User: How does this 75-residue minibinder sit on its target, an AraC effector-binding domain-containing protein?

Target: MKIERCEKESFVVIGKEGSSLDGAGFIQKLWDEANSHFEEVQHLAKKDENGNIGGIWGAMSDFSHSFNPWEDFNKGLYLAGVECSDDAEAPNGWTKWIIPGYEYIYVECESDDTFSKAIKYLEDNAIPLVGAVHDFTCPQTGKNYMFFPIRKL

Starting design: MPSLEELAEAIIARLKEFFGDRYPAGKLPQRYVYVAMREVERGYPDRVREIRRAIYSAESYEELAERLRRIARRR

Expert: Every structure and binding outcome here is predicted, with nothing measured. Binder helix 2 supplies most of the interface, setting Q30, R31, Y32, Y34, V35 and R38 against a surface that includes target W70, F73 and F115. From helix 3, binder R52 and Y56 meet the acidic loop around target D112, while F18 in binder helix 1 reaches target G25 and N74. This design is the reference until a mutant outranks it.

User: Binder Y34 rests against target F73, F115 and S116. Can you tell me whether Y34->M damages the interface?

Expert: Yes, predicted binding suffers badly, and the mutant has no reliable placement on the target. A flexible methionine probably cannot replace a broad ring between two phenylalanines.

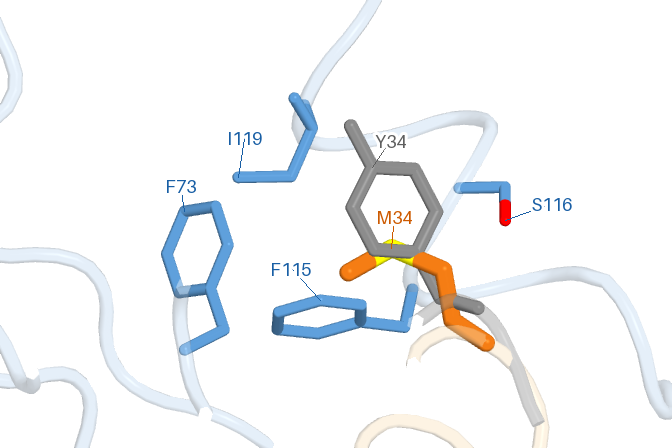
Y34->M near target F73, F115, S116 and I119, with the old side chain gray, the new one orange and target residues blue. Throughout, dashed lines are the polar contacts of just the one model drawn; the discussion ignores those that don't recur across predictions.

User: Binder R31 touches target M60 and F115 and forms a salt bridge with D135. Evaluate R31->F: better binder, worse binder, or equivalent?

Expert: A far worse binder in the prediction, with no trustworthy pose. In this particular sequence, the ring may not make up for the lost salt bridge.

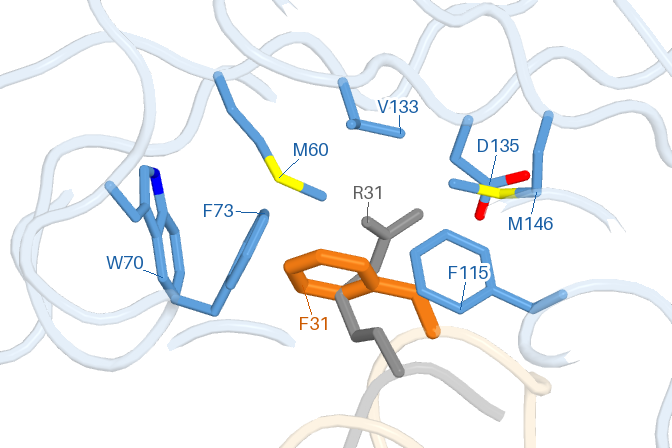
R31->F among target M60, W70, F73, F115 and D135.

User: E17, in binder helix 1, only grazes target A24. Classify the effect of E17->F on binding as increased, decreased, or unchanged.

Expert: Predicted binding is sharply decreased, and the docking becomes uncertain. So faint an original contact does not explain the loss.

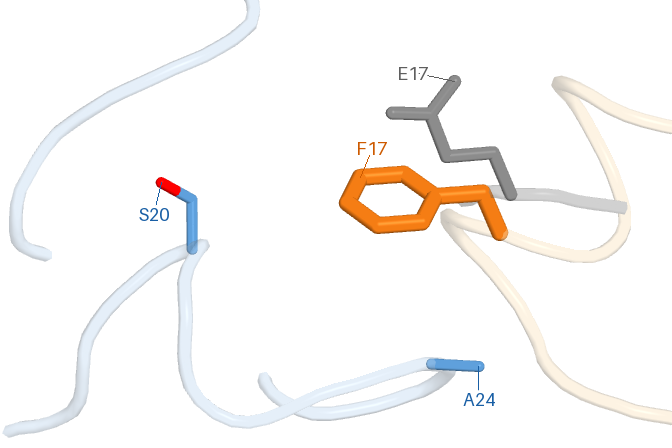
E17->F beside target S20 and A24.

User: G20, in a binder loop, brushes target A24. Does G20->N harm the interface?

Expert: Yes, binding is expected to suffer. No clear pose emerges, perhaps because the loop needs the backbone freedom of glycine.

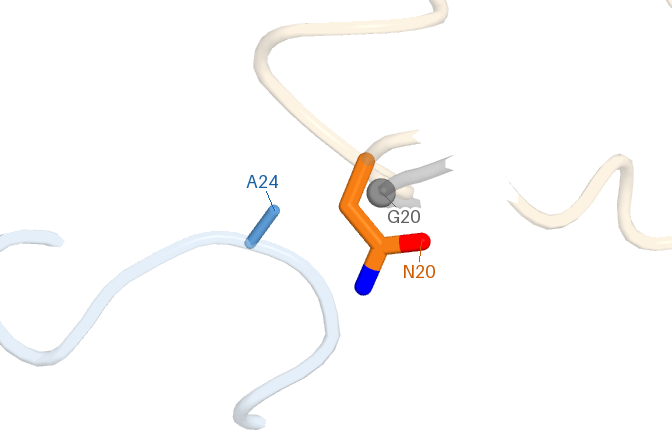
G20->N beside target A24.

User: Binder R52 lies against target D112 and D113. Is R52->K better, worse, or equivalent?

Expert: Much worse, as modelled, with no dependable placement. Lysine keeps the positive charge, which suggests that arginine's reach or its flat guanidinium group matters at this acidic loop.

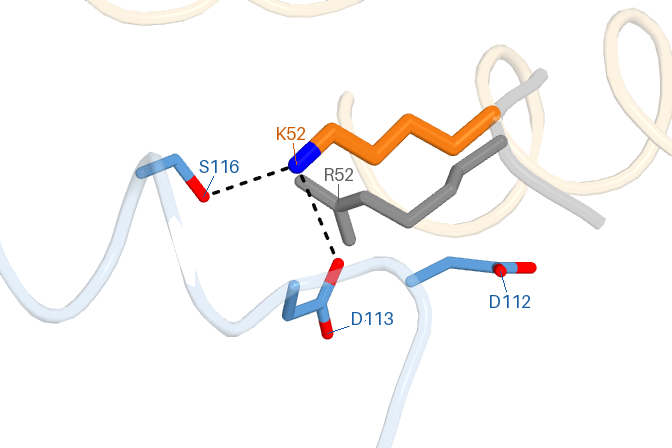
R52->K near target D112, D113 and S116.

User: Binder F18 touches target N74 and makes a backbone hydrogen bond with target G25. Does F18->I leave binding increased, decreased, or unchanged?

Expert: Predicted binding is about unchanged, so the reference keeps F18. The isoleucine only skims target A24 and N74, suggesting that the original contacts contribute little in this design.

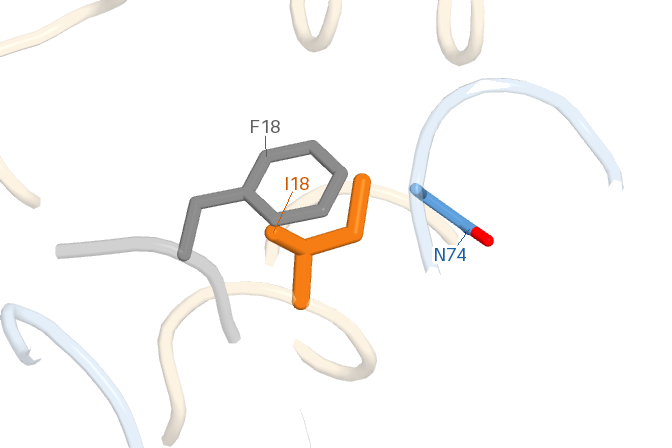
F18->I beside target N74.

User: Binder Y56 leans on target D112. Would Y56->N damage the interface?

Expert: Yes, computed binding suffers severely, and the binder's position is unresolved. A short polar side chain probably lacks the ring's packing surface.

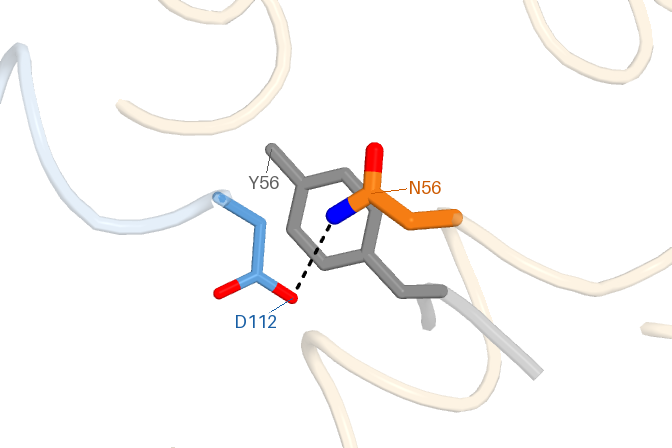
Y56->N beside target D112.

User: At that same contact with target D112, evaluate Y56->A: better, worse, or equivalent?

Expert: Far worse by prediction, again without a settled pose. Alanine adds no polar group, so the missing bulk is the likelier problem in both mutants.

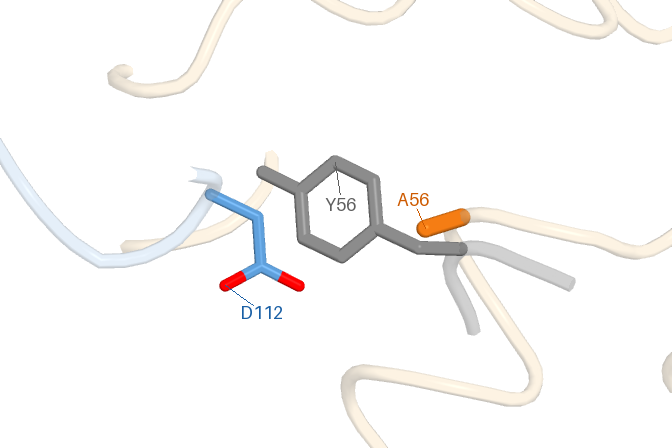
Y56->A beside target D112.

User: Binder Y32 sits against target I27 and W70. How would you classify the effect of Y32->F?

Expert: Predicted binding is increased, and this mutant becomes the reference. F32 touches the same two target residues, so the contacts alone do not explain the gain. Plausibly, this nonpolar patch prefers a ring with no hydroxyl to strip of water.

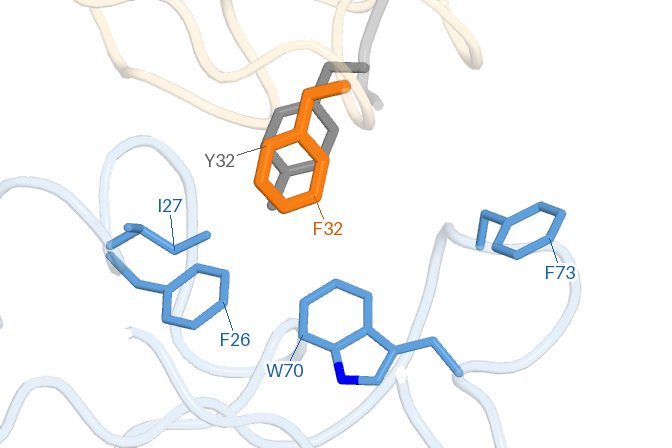
Y32->F among target F26, I27, W70 and F73.

User: Binder Q30 hydrogen-bonds to the backbone of target S111, T114 and F115, and presses against D112 and T114. Does Q30->S hurt the interface?

Expert: Yes, expected binding falls steeply, with no credible docked arrangement. Glutamine's amide can donate and accept several hydrogen bonds at once, and serine is probably too short to span those backbone groups.

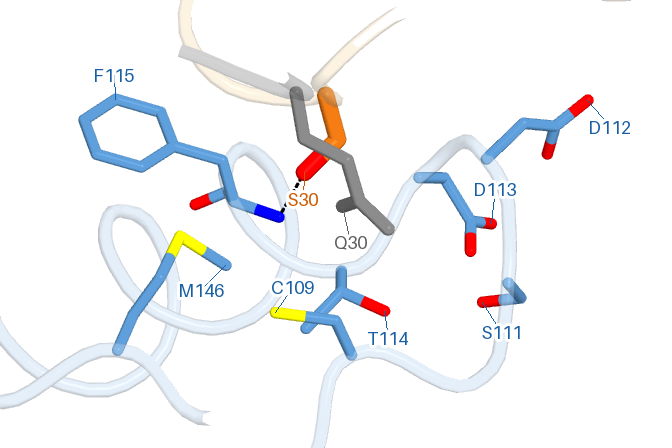
Q30->S near target C109, S111, D112, T114 and F115.

User: In this reference, binder G20 lightly touches target A24 and G25. Does G20->Q make a better, worse, or equivalent binder?

Expert: A worse one, as computed, and its placement is uncertain. Both amides tried here lose ground, consistent with a loop that favors glycine's flexibility or small size.

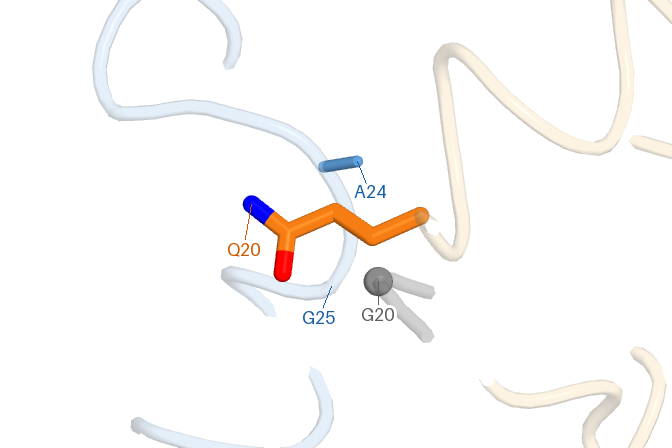
G20->Q beside target A24 and G25.

User: Back at binder Y56, which rests on target D112, classify Y56->V.

Expert: Modelled binding is decreased. Valine still reaches target D112, and binder V35 gains a contact with target N74. The branched side chain seems to replace only part of the ring's packing.

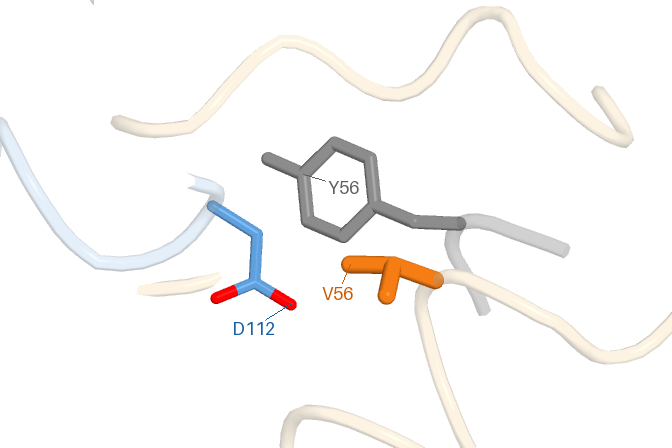
Y56->V beside target D112.

User: Would Y56->F, at the same contact with target D112, damage the interface?

Expert: No, it is predicted to benefit binding, and the reference now carries Y32->F/Y56->F. F56 still lies against target D112. Taken together, the substitutions here suggest that the aromatic ring does the work and the hydroxyl is dispensable.

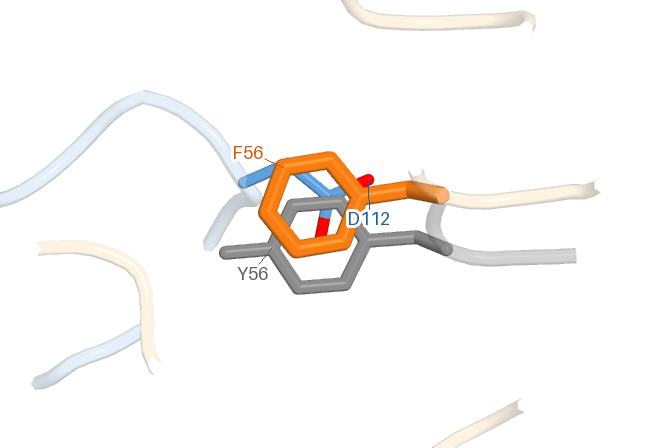
Y56->F beside target D112.

User: F19, in binder helix 1, makes glancing contact with target A24 and G25. Evaluate F19->Y: better, worse, or equivalent?

Expert: Far worse in the prediction. Tyrosine only grazes target G25 and Q28, which hardly accounts for the drop. Its hydroxyl might disturb the binder's own packing.

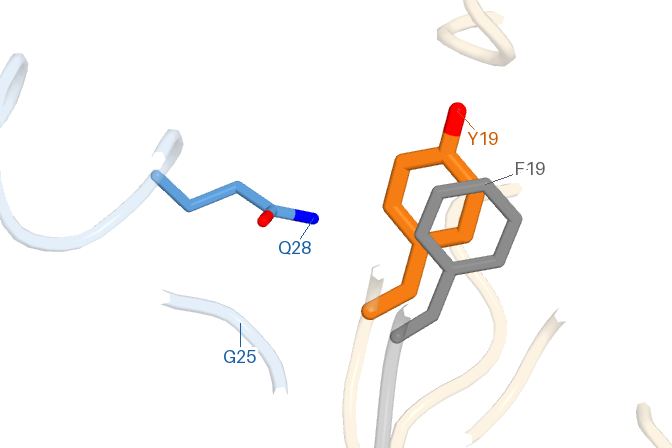
F19->Y near target G25 and Q28.

User: Binder R31 now contacts target M60, F115 and V133, hydrogen-bonds to the V133 backbone and pairs with D135. Classify R31->F on this reference.

Expert: Predicted binding is increased, making R31->F/Y32->F/Y56->F the reference. F31 nestles among target M60, W70, F73, F115 and V133, a hydrophobic pocket that plausibly suits a ring. Contacts also shift elsewhere: binder R14 gains hydrogen bonds to target N74, and binder K16 gains a backbone bond to target G25. Binder F18 loses its contacts with both, and binder Q30 stops packing against target T114.

The same substitution ranks far worse in the starting design. Perhaps binder F32 and F56 secure the interface enough to make the salt bridge expendable, though no mutant separates their roles.

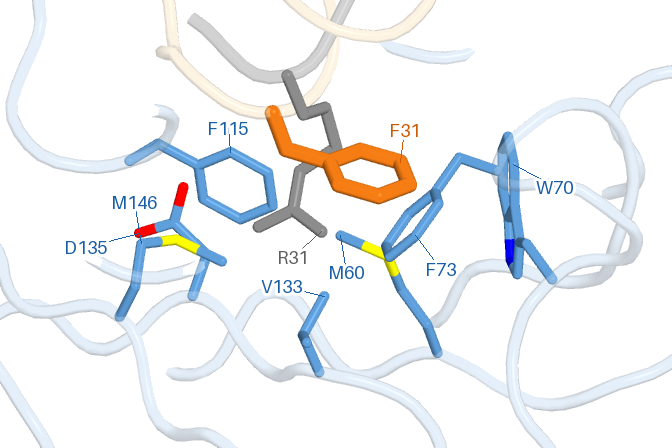
R31->F among target M60, W70, F73, F115, V133 and D135.

User: Binder R52 still meets target D112 and D113. Does R52->G damage the interface?

Expert: Yes, modelled binding suffers greatly. Glycine makes no lasting target contact. Binder R38 and R42 lose their salt bridges to target D72, although R38 gains a bond to its backbone, and binder Q30 loses touch with target C109. The arginine may help seat the whole binder, and glycine could also loosen helix 3.

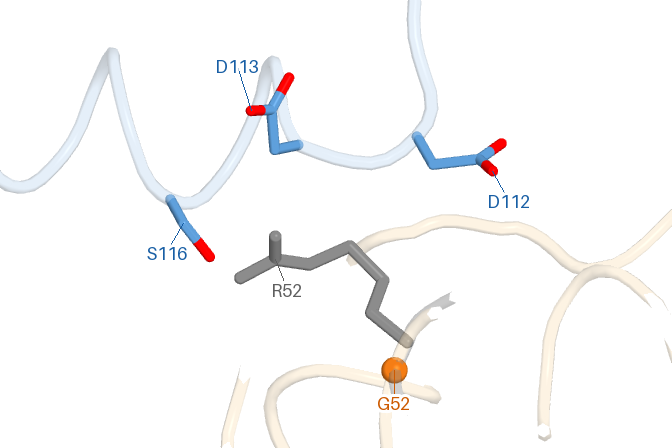
R52->G near target D112, D113 and S116.

User: K16, in binder helix 1, shares a backbone hydrogen bond with target G25. Is K16->M better, worse, or equivalent?

Expert: About equivalent by prediction, so K16 stays. Methionine keeps the same bond, probably because it involves no side-chain atoms.

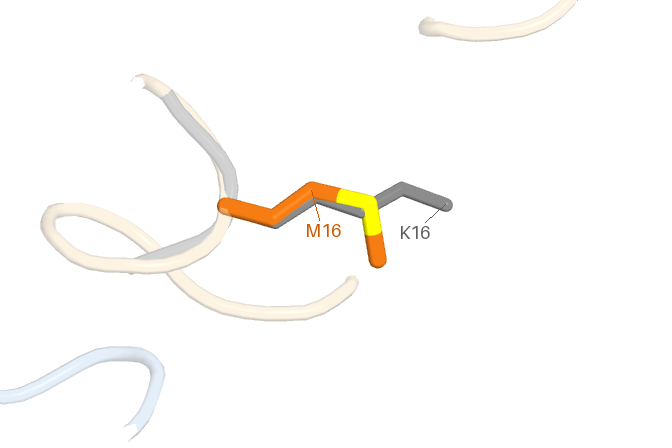
K16->M, with no target residue close enough to be drawn.

User: Binder F31 contacts target M60, W70, F73, F115 and V133. Classify F31->M: is binding increased, decreased, or unchanged?

Expert: Computed binding is decreased. Methionine keeps those partners except target V133. Binder R14 and K16 lose their hydrogen bonds to the target, while binder F18 and Q30 regain their earlier contacts. In this background, a rigid ring seems to fill the pocket better than a flexible chain.

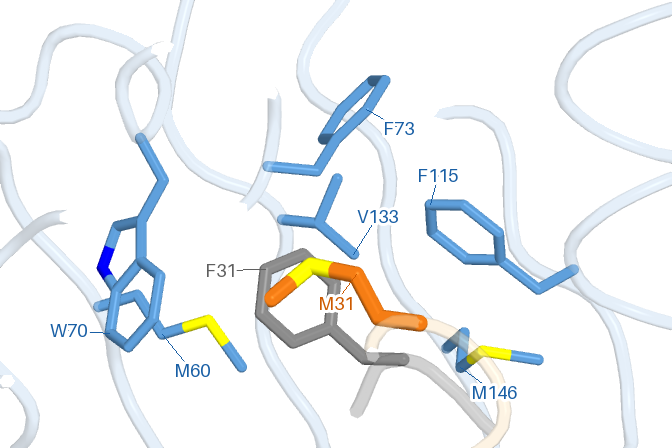
F31->M among target M60, W70, F73, F115 and V133.

User: The backbone of binder E17 now hydrogen-bonds to that of target G25 and F26. Would E17->I harm the interface?

Expert: Yes, binding is predicted to suffer. Isoleucine keeps only the bond to target G25. Binder R14 and F18 lose bonds to the backbone of target N74 and Q28, respectively, and binder Q30 loses contact with target C109. Both hydrophobic replacements at this position fare poorly, possibly because they alter how the end of helix 1 presents its backbone.

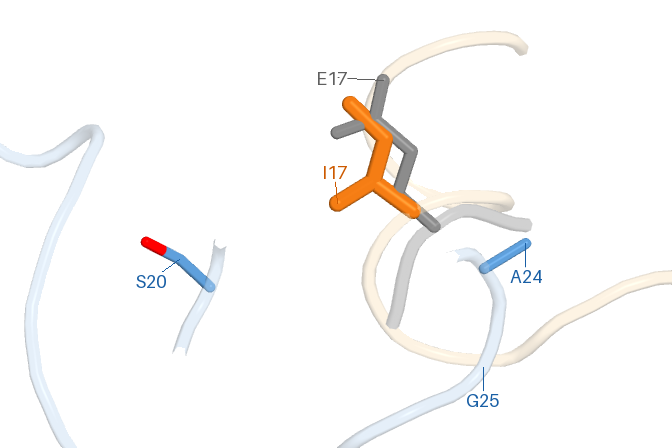
E17->I near target S20, A24 and G25.

User: Which design ranks best overall?

Expert: The one carrying R31->F/Y32->F/Y56->F. Its predicted binding is far better than that of the starting design, and its interface is modelled with confidence.

Final design: MPSLEELAEAIIARLKEFFGDRYPAGKLPQFFVYVAMREVERGYPDRVREIRRAIFSAESYEELAERLRRIARRR

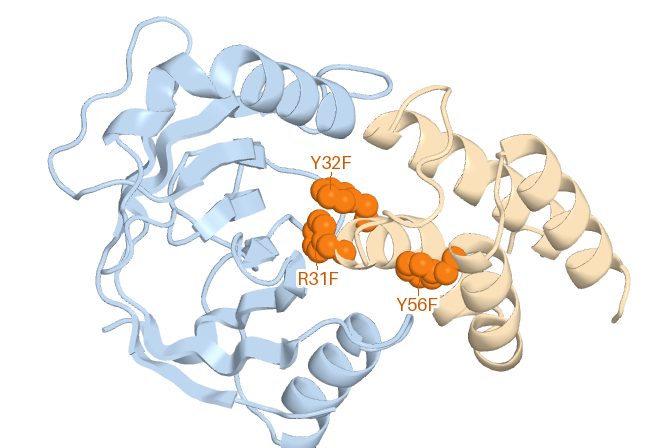
The whole final complex, with the target pale blue, the binder pale orange and the side chains that differ from the start as orange spheres.

User: What does this target want from a binder?

Expert: The predictions favor an aromatic face on binder helix 2, with F31, F32 and Y34 covering the hydrophobic surface formed by target I27, M60, W70, F73 and F115. The preference for F31 depends on context, appearing here only with F32 and F56 already present. Alongside that face, they favor the long amide of binder Q30, which bonds to the target backbone. On binder helix 3, they favor arginine at 52 and phenylalanine at 56 against the loop bearing target D112. Binder R38 and R42 add modelled salt bridges to target D72, though neither is tested by substitution.

Binder helix 1 attaches largely through backbone hydrogen bonds along target G25 to Q28. It tolerates K16->M, and F18->I in the starting design, but the predictions favor keeping binder E17, F19 and the adjoining G20, even where their target contacts look slight. They also weigh against shortening binder Q30, replacing R52 even with lysine, removing the rings at 34 and 56, or putting hydroxyls on the rings at 19, 32 and 56.